# A nanobody against a TIGR02301 family protein

The target is a TIGR02301 family protein from Alphaproteobacteria.

Target sequence: MRVHTAAMAVGCLLMAAPAAHAQDAKPYDEQLMRLSEILGAVHYLRELCLANDGQRWRDHMRTLIDAETASAQRKARITRSFNQGYRSYSRTYTTCTPSAQTAIERFMIEAVELTDALVEKAP

Starting nanobody, numbered sequentially along the chain: QVQLVESGGGSAQPGGSLRLSCAVSGSISGILLLGWFRQAPGKQRELVARIHPIVGVTNYADSVKGRFTISRDNGWNTVYLQSNSLKPEDSAVYYCNVLASNRETGGLSNYWGQGTQVTVSS

Predicted structure:
Amino acid sequence: MRVHTAAMAVGCLLMAAPAAHAQDAKPYDEQLMRLSEILGAVHYLRELCLANDGQRWRDHMRTLIDAETASAQRKARITRSFNQGYRSYSRTYTTCTPSAQTAIERFMIEAVELTDALVEKAP
Amino acid sequence: QVQLVESGGGSAQPGGSLRLSCAVSGSISGILLLGWFRQAPGKQRELVARIHPIVGVTNYADSVKGRFTISRDNGWNTVYLQSNSLKPEDSAVYYCNVLASNRETGGLSNYWGQGTQVTVSS
């Protein structure tokens, strides 16, 4: 065991993917970044449909960012995902159509599923 | 650190009501989810009700829909579970759960209370 443990420790650090990625990675990252993207899309679509939400969806993104106190890189990824969602839907929808309303509803359902997955994957 | 303390459990007759409370203390700026779970002897812990503050939605287990109501105060200092029309099947230890930031890990963690017993006589 002692010999195996020493070899395993050195081997893992040298053979593993870049240490920076491993240290920043969380088991819920896929869900967190997708949730961030959804918040951006909903922010745009709700404003397009005159929901008068103000900064609610940006405030929710800020809540996610505040939870990531240890990593500026992860905070930047959350922000980039939010902006990507916003911009993607601003190119697709210019008026509040029935399909825009359906997209909002589907995003809300997906957001619930993602936050449930966060509970399951968080330590 | 976030701390959770449940109260309001006890004994009830079938058809009765109990109001469970969960006092949330510590830094709460990073709370993403609040909920109630329960665990009966020999069974797995199951979700009872959850608030999704980011989405503004609540979810309930099918077994409690129409009978239980989850709520919270404006400051997120207390989460409630109003449990009406109680059945013997509702007997369990009830746990409050919060998904929130953990300053030590720099990410999200689950926080659990110690639980409060609910016993509905058969």

All structures and outcomes here are computed, and no statement about binding rests on an experiment.

## CDR3 and the loops around target K26 and T69

Trial 1 edits the binder's CDR3 with G106S and G107H, and comes out behind its parent, the starting design, in the prediction. Both glycines only graze the target. S106 now rests against target A70 and H107 against target K26, but binder T105 loses its backbone hydrogen bond to K26. The loop may need glycine's flexibility more than added contact.

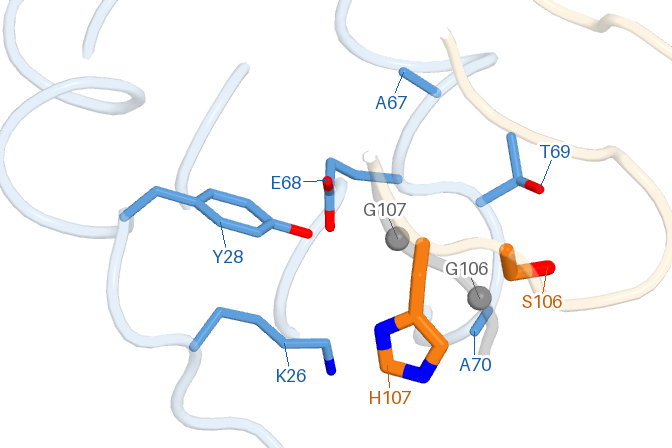
G106S and G107H near target K26, E68 and A70, with old side chains gray, new ones orange and target residues blue. Only one of the repeated predictions is pictured each time, with dashes for its possible hydrogen bonds; some don't hold up in repeat predictions, and the text doesn't count them.

In trial 2, P53I and G107D come out level with the parent in the prediction and are not kept. Binder D107 forms a salt bridge with target K26, while T105 again loses its bond there, perhaps an even trade. In CDR2, I53 stays as marginal to target H60 as the proline, though neighbouring I54 gains contact with target L35.

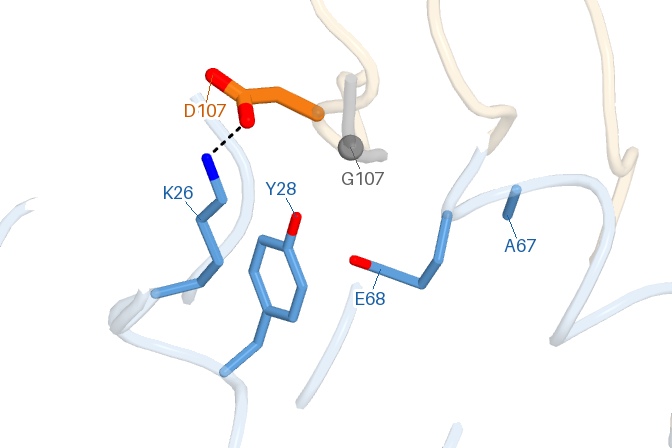
G107D beside target K26, Y28 and E68.

## CDR2 and CDR3 along the target's helices

Trial 3 pairs V57Y with L99I and comes out behind in the prediction. Y57 in CDR2 meets target V112 more fully than valine does. In CDR3, however, L99 covers target L118 and V119, whereas I99, branched closer to the backbone, reaches only V119. Binder L33 also loses V119, and T105 its bond to K26. Poorer coverage of this hydrophobic patch is a plausible cost.

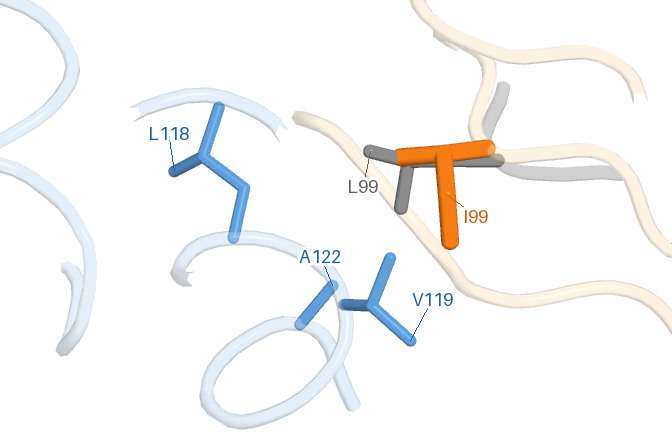
L99I beside target L118, V119 and A122.

With G56D and L108F, trial 4 comes out ahead in the prediction and becomes the parent. F108 keeps the leucine's contacts with target Y28 and A67, including the backbone hydrogen bond to Y28, and extends to target L64. Binder R103 and G107 gain backbone hydrogen bonds to target T69 and A67, though T105 loses K26 and V55 loses A111. D56 brings a negative charge near target R56, with little contact. Either edit could contribute.

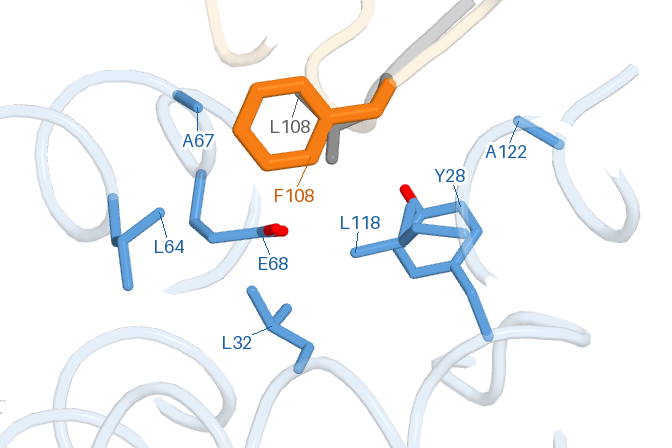
L108F among target Y28, L64 and A67.

Trial 5 combines S29P, L99F and S101N, and the prediction has it coming out behind. In CDR1, proline trades serine's hydrogen bond to the backbone of target D66 for simple contact. F99 adds target A122, and N101 bonds to the backbone of target A67. Binder T105 regains K26, but R103, G107 and N110 lose hydrogen bonds to target T69, A67 and A122, suggesting that the larger side chains unsettle CDR3.

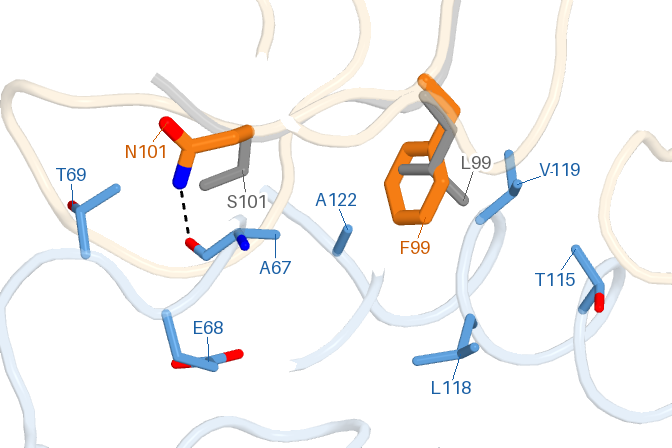
L99F and S101N near target A67, L118, V119 and A122.

Trial 6, I54F with F108L, also comes out behind in the prediction. F54 spreads from target H60 onto L35, L39 and T115. Meanwhile L108 holds target Y28 but gives up L64 and A67, and binder R103 loses its bond to T69. In this setting, the broader CDR2 contact apparently fails to make up for a looser CDR3.

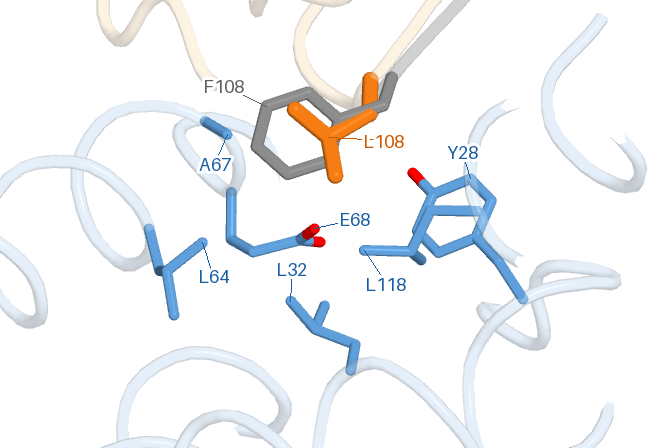
F108L among target Y28, L64 and A67.

For trial 7 the edits are I31T and N59M, which come out even with the parent in the prediction and are dropped. Old and new side chains alike only skim the target, at T63 for binder position 31 and V112 for position 59. Such peripheral sites seem to tolerate changes in polarity.

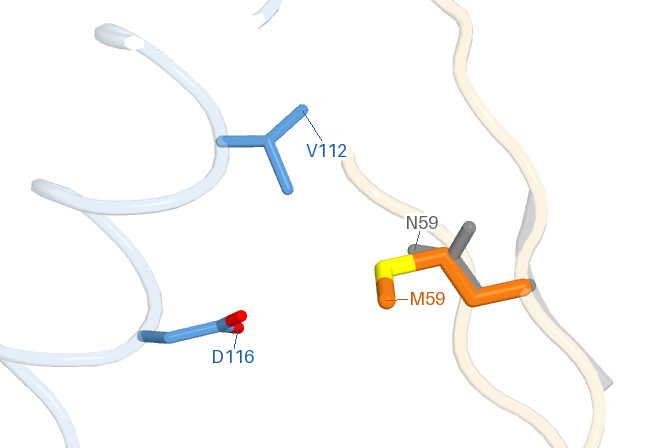
N59M near target V112 and D116.

D56Y and G107R make up trial 8, which comes out far behind in the prediction. Y56 hydrogen-bonds to target R56 and lies against H60, but removes a complementary charge. R107 loses the glycine's backbone bond to target A67 and sits against the like-charged K26, while binder N110 loses its bond to A122. Less favorable electrostatics and a disturbed loop could both matter.

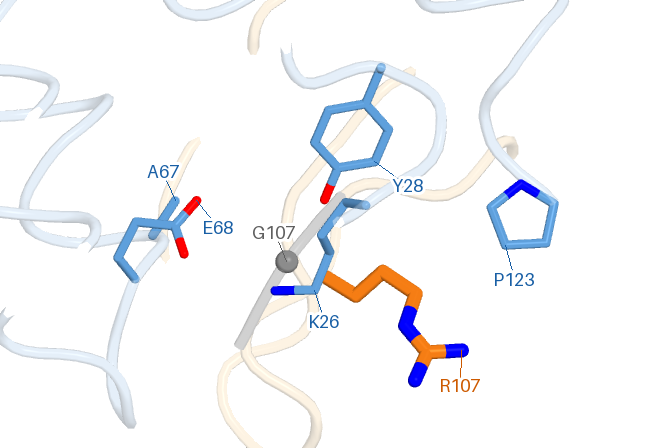
G107R near target K26, Y28 and A67.

Trial 9 introduces R50H, L99R and G106A, coming out behind in the prediction. Binder R50's salt bridge to target D116 disappears, as the shorter histidine makes no lasting contact. R99 takes over that bridge but abandons target L118. A106 gains a backbone bond to target K26, yet binder L32 and L33 lose L64 and V119, and I54 loses its bond to H60. Relocating the positive charge appears to cost hydrophobic contact.

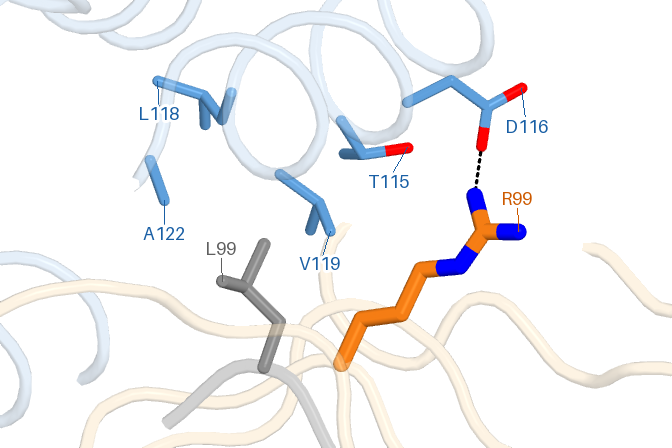
L99R beside target D116, L118 and V119.

In the prediction, trial 10's I54L and D56Y come out behind. L54 keeps the backbone bond to target H60 and adds T63 and L64. Y56 lies against target R56, W57 and H60, hydrogen-bonding to the histidine, while binder R103 loses its bond to T69. The mostly richer contacts do not explain the outcome, though the missing negative charge, shared with trial 8, may.

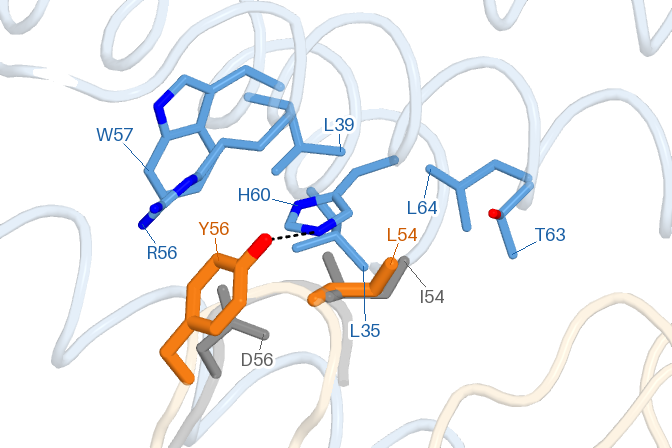
I54L and D56Y near target R56, W57, H60 and L64.

Trial 11 makes R103N and F108E in CDR3 and comes out far behind in the prediction. In the parent, R103 bonds to target T69 through its backbone and F108 nestles among target Y28, L64 and A67. The variant cannot be placed reliably on the target, so its contacts are unknown. Burying a glutamate in that nonpolar site would be costly, but R103N may share the blame.

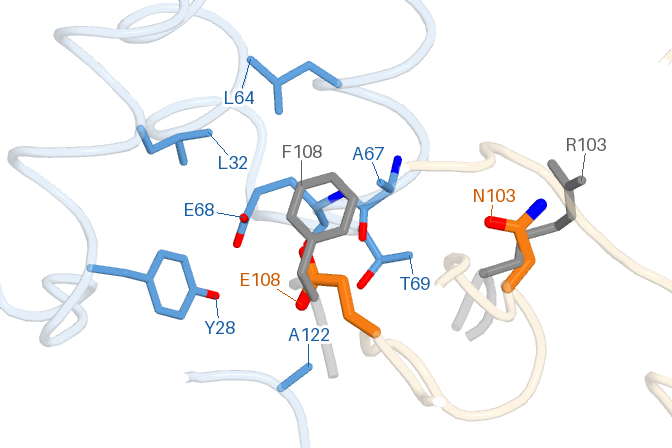
F108E and R103N, shown with target Y28, L64, A67 and T69.

Trial 12 joins I54L to S109Y, comes out level in the prediction and is set aside. Here L54 merely reproduces isoleucine's contacts with target H60. Y109 leans on target P123, which serine hardly reaches, but binder H52 and R103 lose hydrogen bonds to target T115 and T69. Gains and losses may cancel.

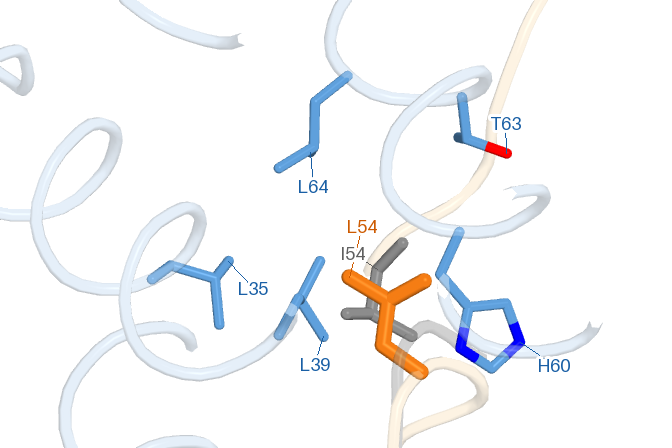
I54L near target H60, T63 and L64.

## The surfaces around target D116 and L64

H52Y and I54L, the edits of trial 13, come out ahead in the prediction and form the new parent. Binder H52 touches target V112 and hydrogen-bonds to T115. The longer Y52 covers both and reaches D116, whose carboxylate is a good partner for its hydroxyl. L54 extends from target H60 to L35, T63 and L64. Since I54L brings no advance in trials 10 and 12, the tyrosine or the combination probably matters.

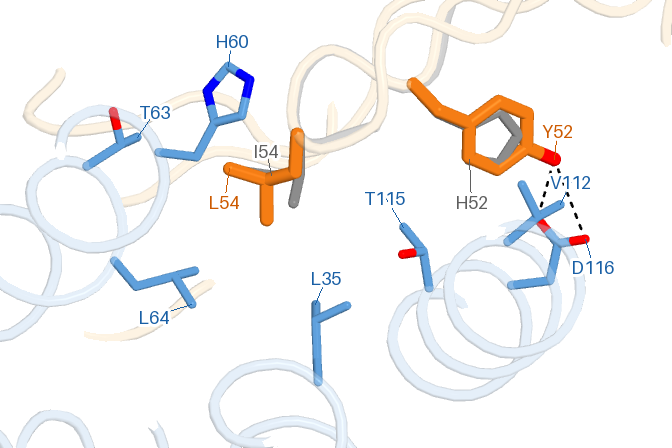
H52Y and I54L with target L35, H60, L64, V112 and D116.

Trial 14 applies V57I, S101L and F108L, and comes out ahead in the prediction, so all three carry forward. I57 adds target M108 to its contact with V112. L101 gives up serine's hydrogen bond to target A67 and settles against Y28, L64 and E68. L108 keeps touching target Y28 but shifts to L118, K121 and A122.

Binder G107 loses its bond to A67, while R103 swaps T69 for bonds to the backbone of target D66 and A67. Unlike in trial 6, F108L now has L101 to cover the vacated L64, which may explain the difference.

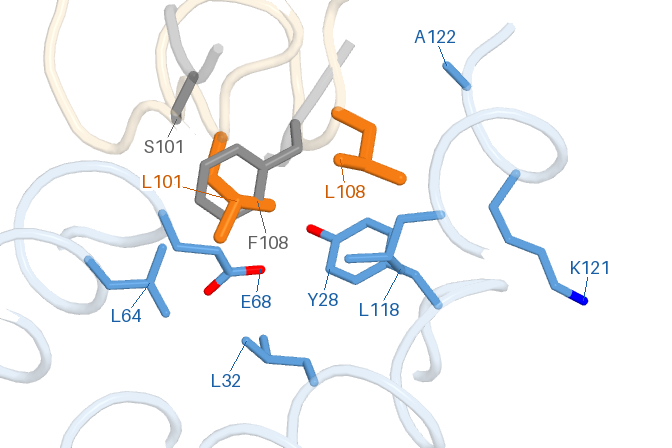
S101L and F108L among target Y28, L64, E68, L118 and A122.

With Y52F, N59L and N102P, trial 15 comes out far behind in the prediction. F52 retains the ring contacts but, lacking a hydroxyl, cannot hydrogen-bond to target D116. L59 remains peripheral. P102 loses asparagine's faint contact with target A67 and may distort CDR3, since binder L101 slips from L64 and E68 onto A67. Binder L32 loses L64 too, so the hydroxyl alone cannot be blamed.

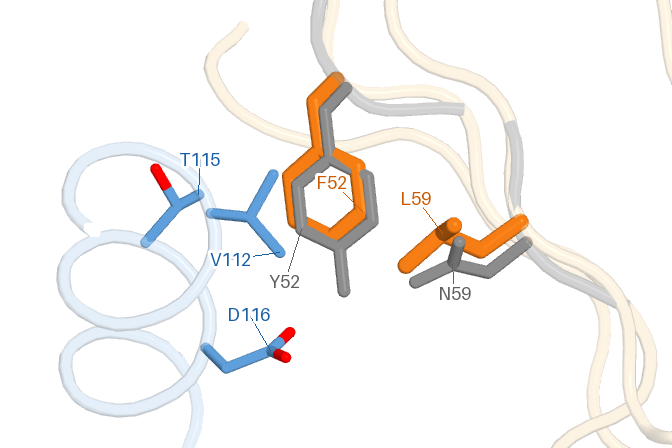
Y52F and N59L near target V112, T115 and D116.

Trial 16 tries S29T and Y52Q, which come out behind in the prediction. T29, like serine, only brushes target T63 and A67. Q52 touches target V112 and hydrogen-bonds to T115, much as histidine does, but misses D116. Binder L32 and R103 also lose side-chain contact with target L64 and A67. The pattern again suggests that reaching D116 helps.

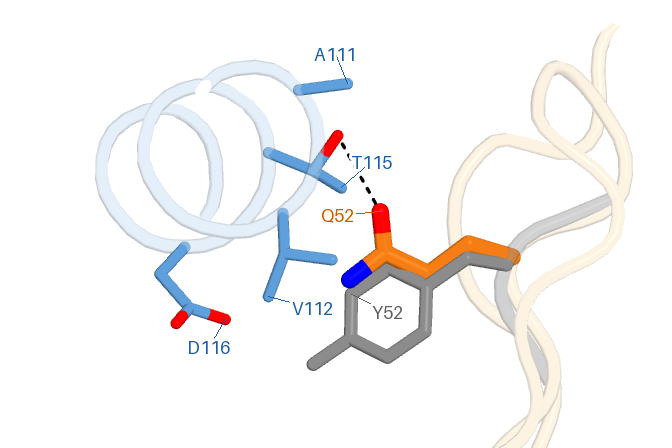
Y52Q beside target V112, T115 and D116.

## The whole interface

The best design is that of trial 14, carrying H52Y, I54L, G56D, V57I and S101L. It comes out far ahead of the start in the prediction, with a confidently modelled interface.

Final sequence: QVQLVESGGGSAQPGGSLRLSCAVSGSISGILLLGWFRQAPGKQRELVARIYPLVDITNYADSVKGRFTISRDNGWNTVYLQSNSLKPEDSAVYYCNVLALNRETGGLSNYWGQGTQVTVSS

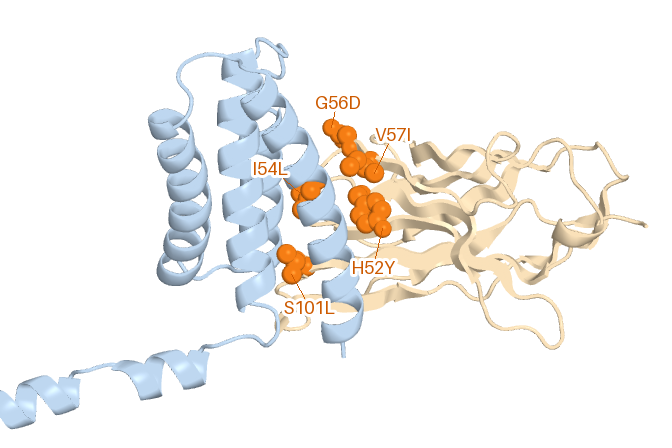
The final complex, with the target pale blue, the binder pale orange and side chains that differ from the start as orange spheres.

The predictions favor hydrophobic coverage of the target's helices. Binder L32, L54 and L101 converge on target L64, V55 and I57 cover M108, L33 meets T115, and L99 and L108 share L118. Position 108 suits a nonpolar side chain whose best size seems to depend on position 101.

They also favor well-placed polar partners: binder R50 and the Y52 hydroxyl for target D116, and binder D56, which forms a salt bridge in the final model, for target R56. Backbone hydrogen bonds tie binder L54 to target H60, R103 to A67 and G106 to K26.

Although edits never come singly, the predictions argue against replacing L99 or Y52, and against tyrosine at binder position 56, proline at 102, bulky basic residues at 107 and glutamate at 108. Added contact tends not to pay when it disturbs CDR3's existing hold on the target.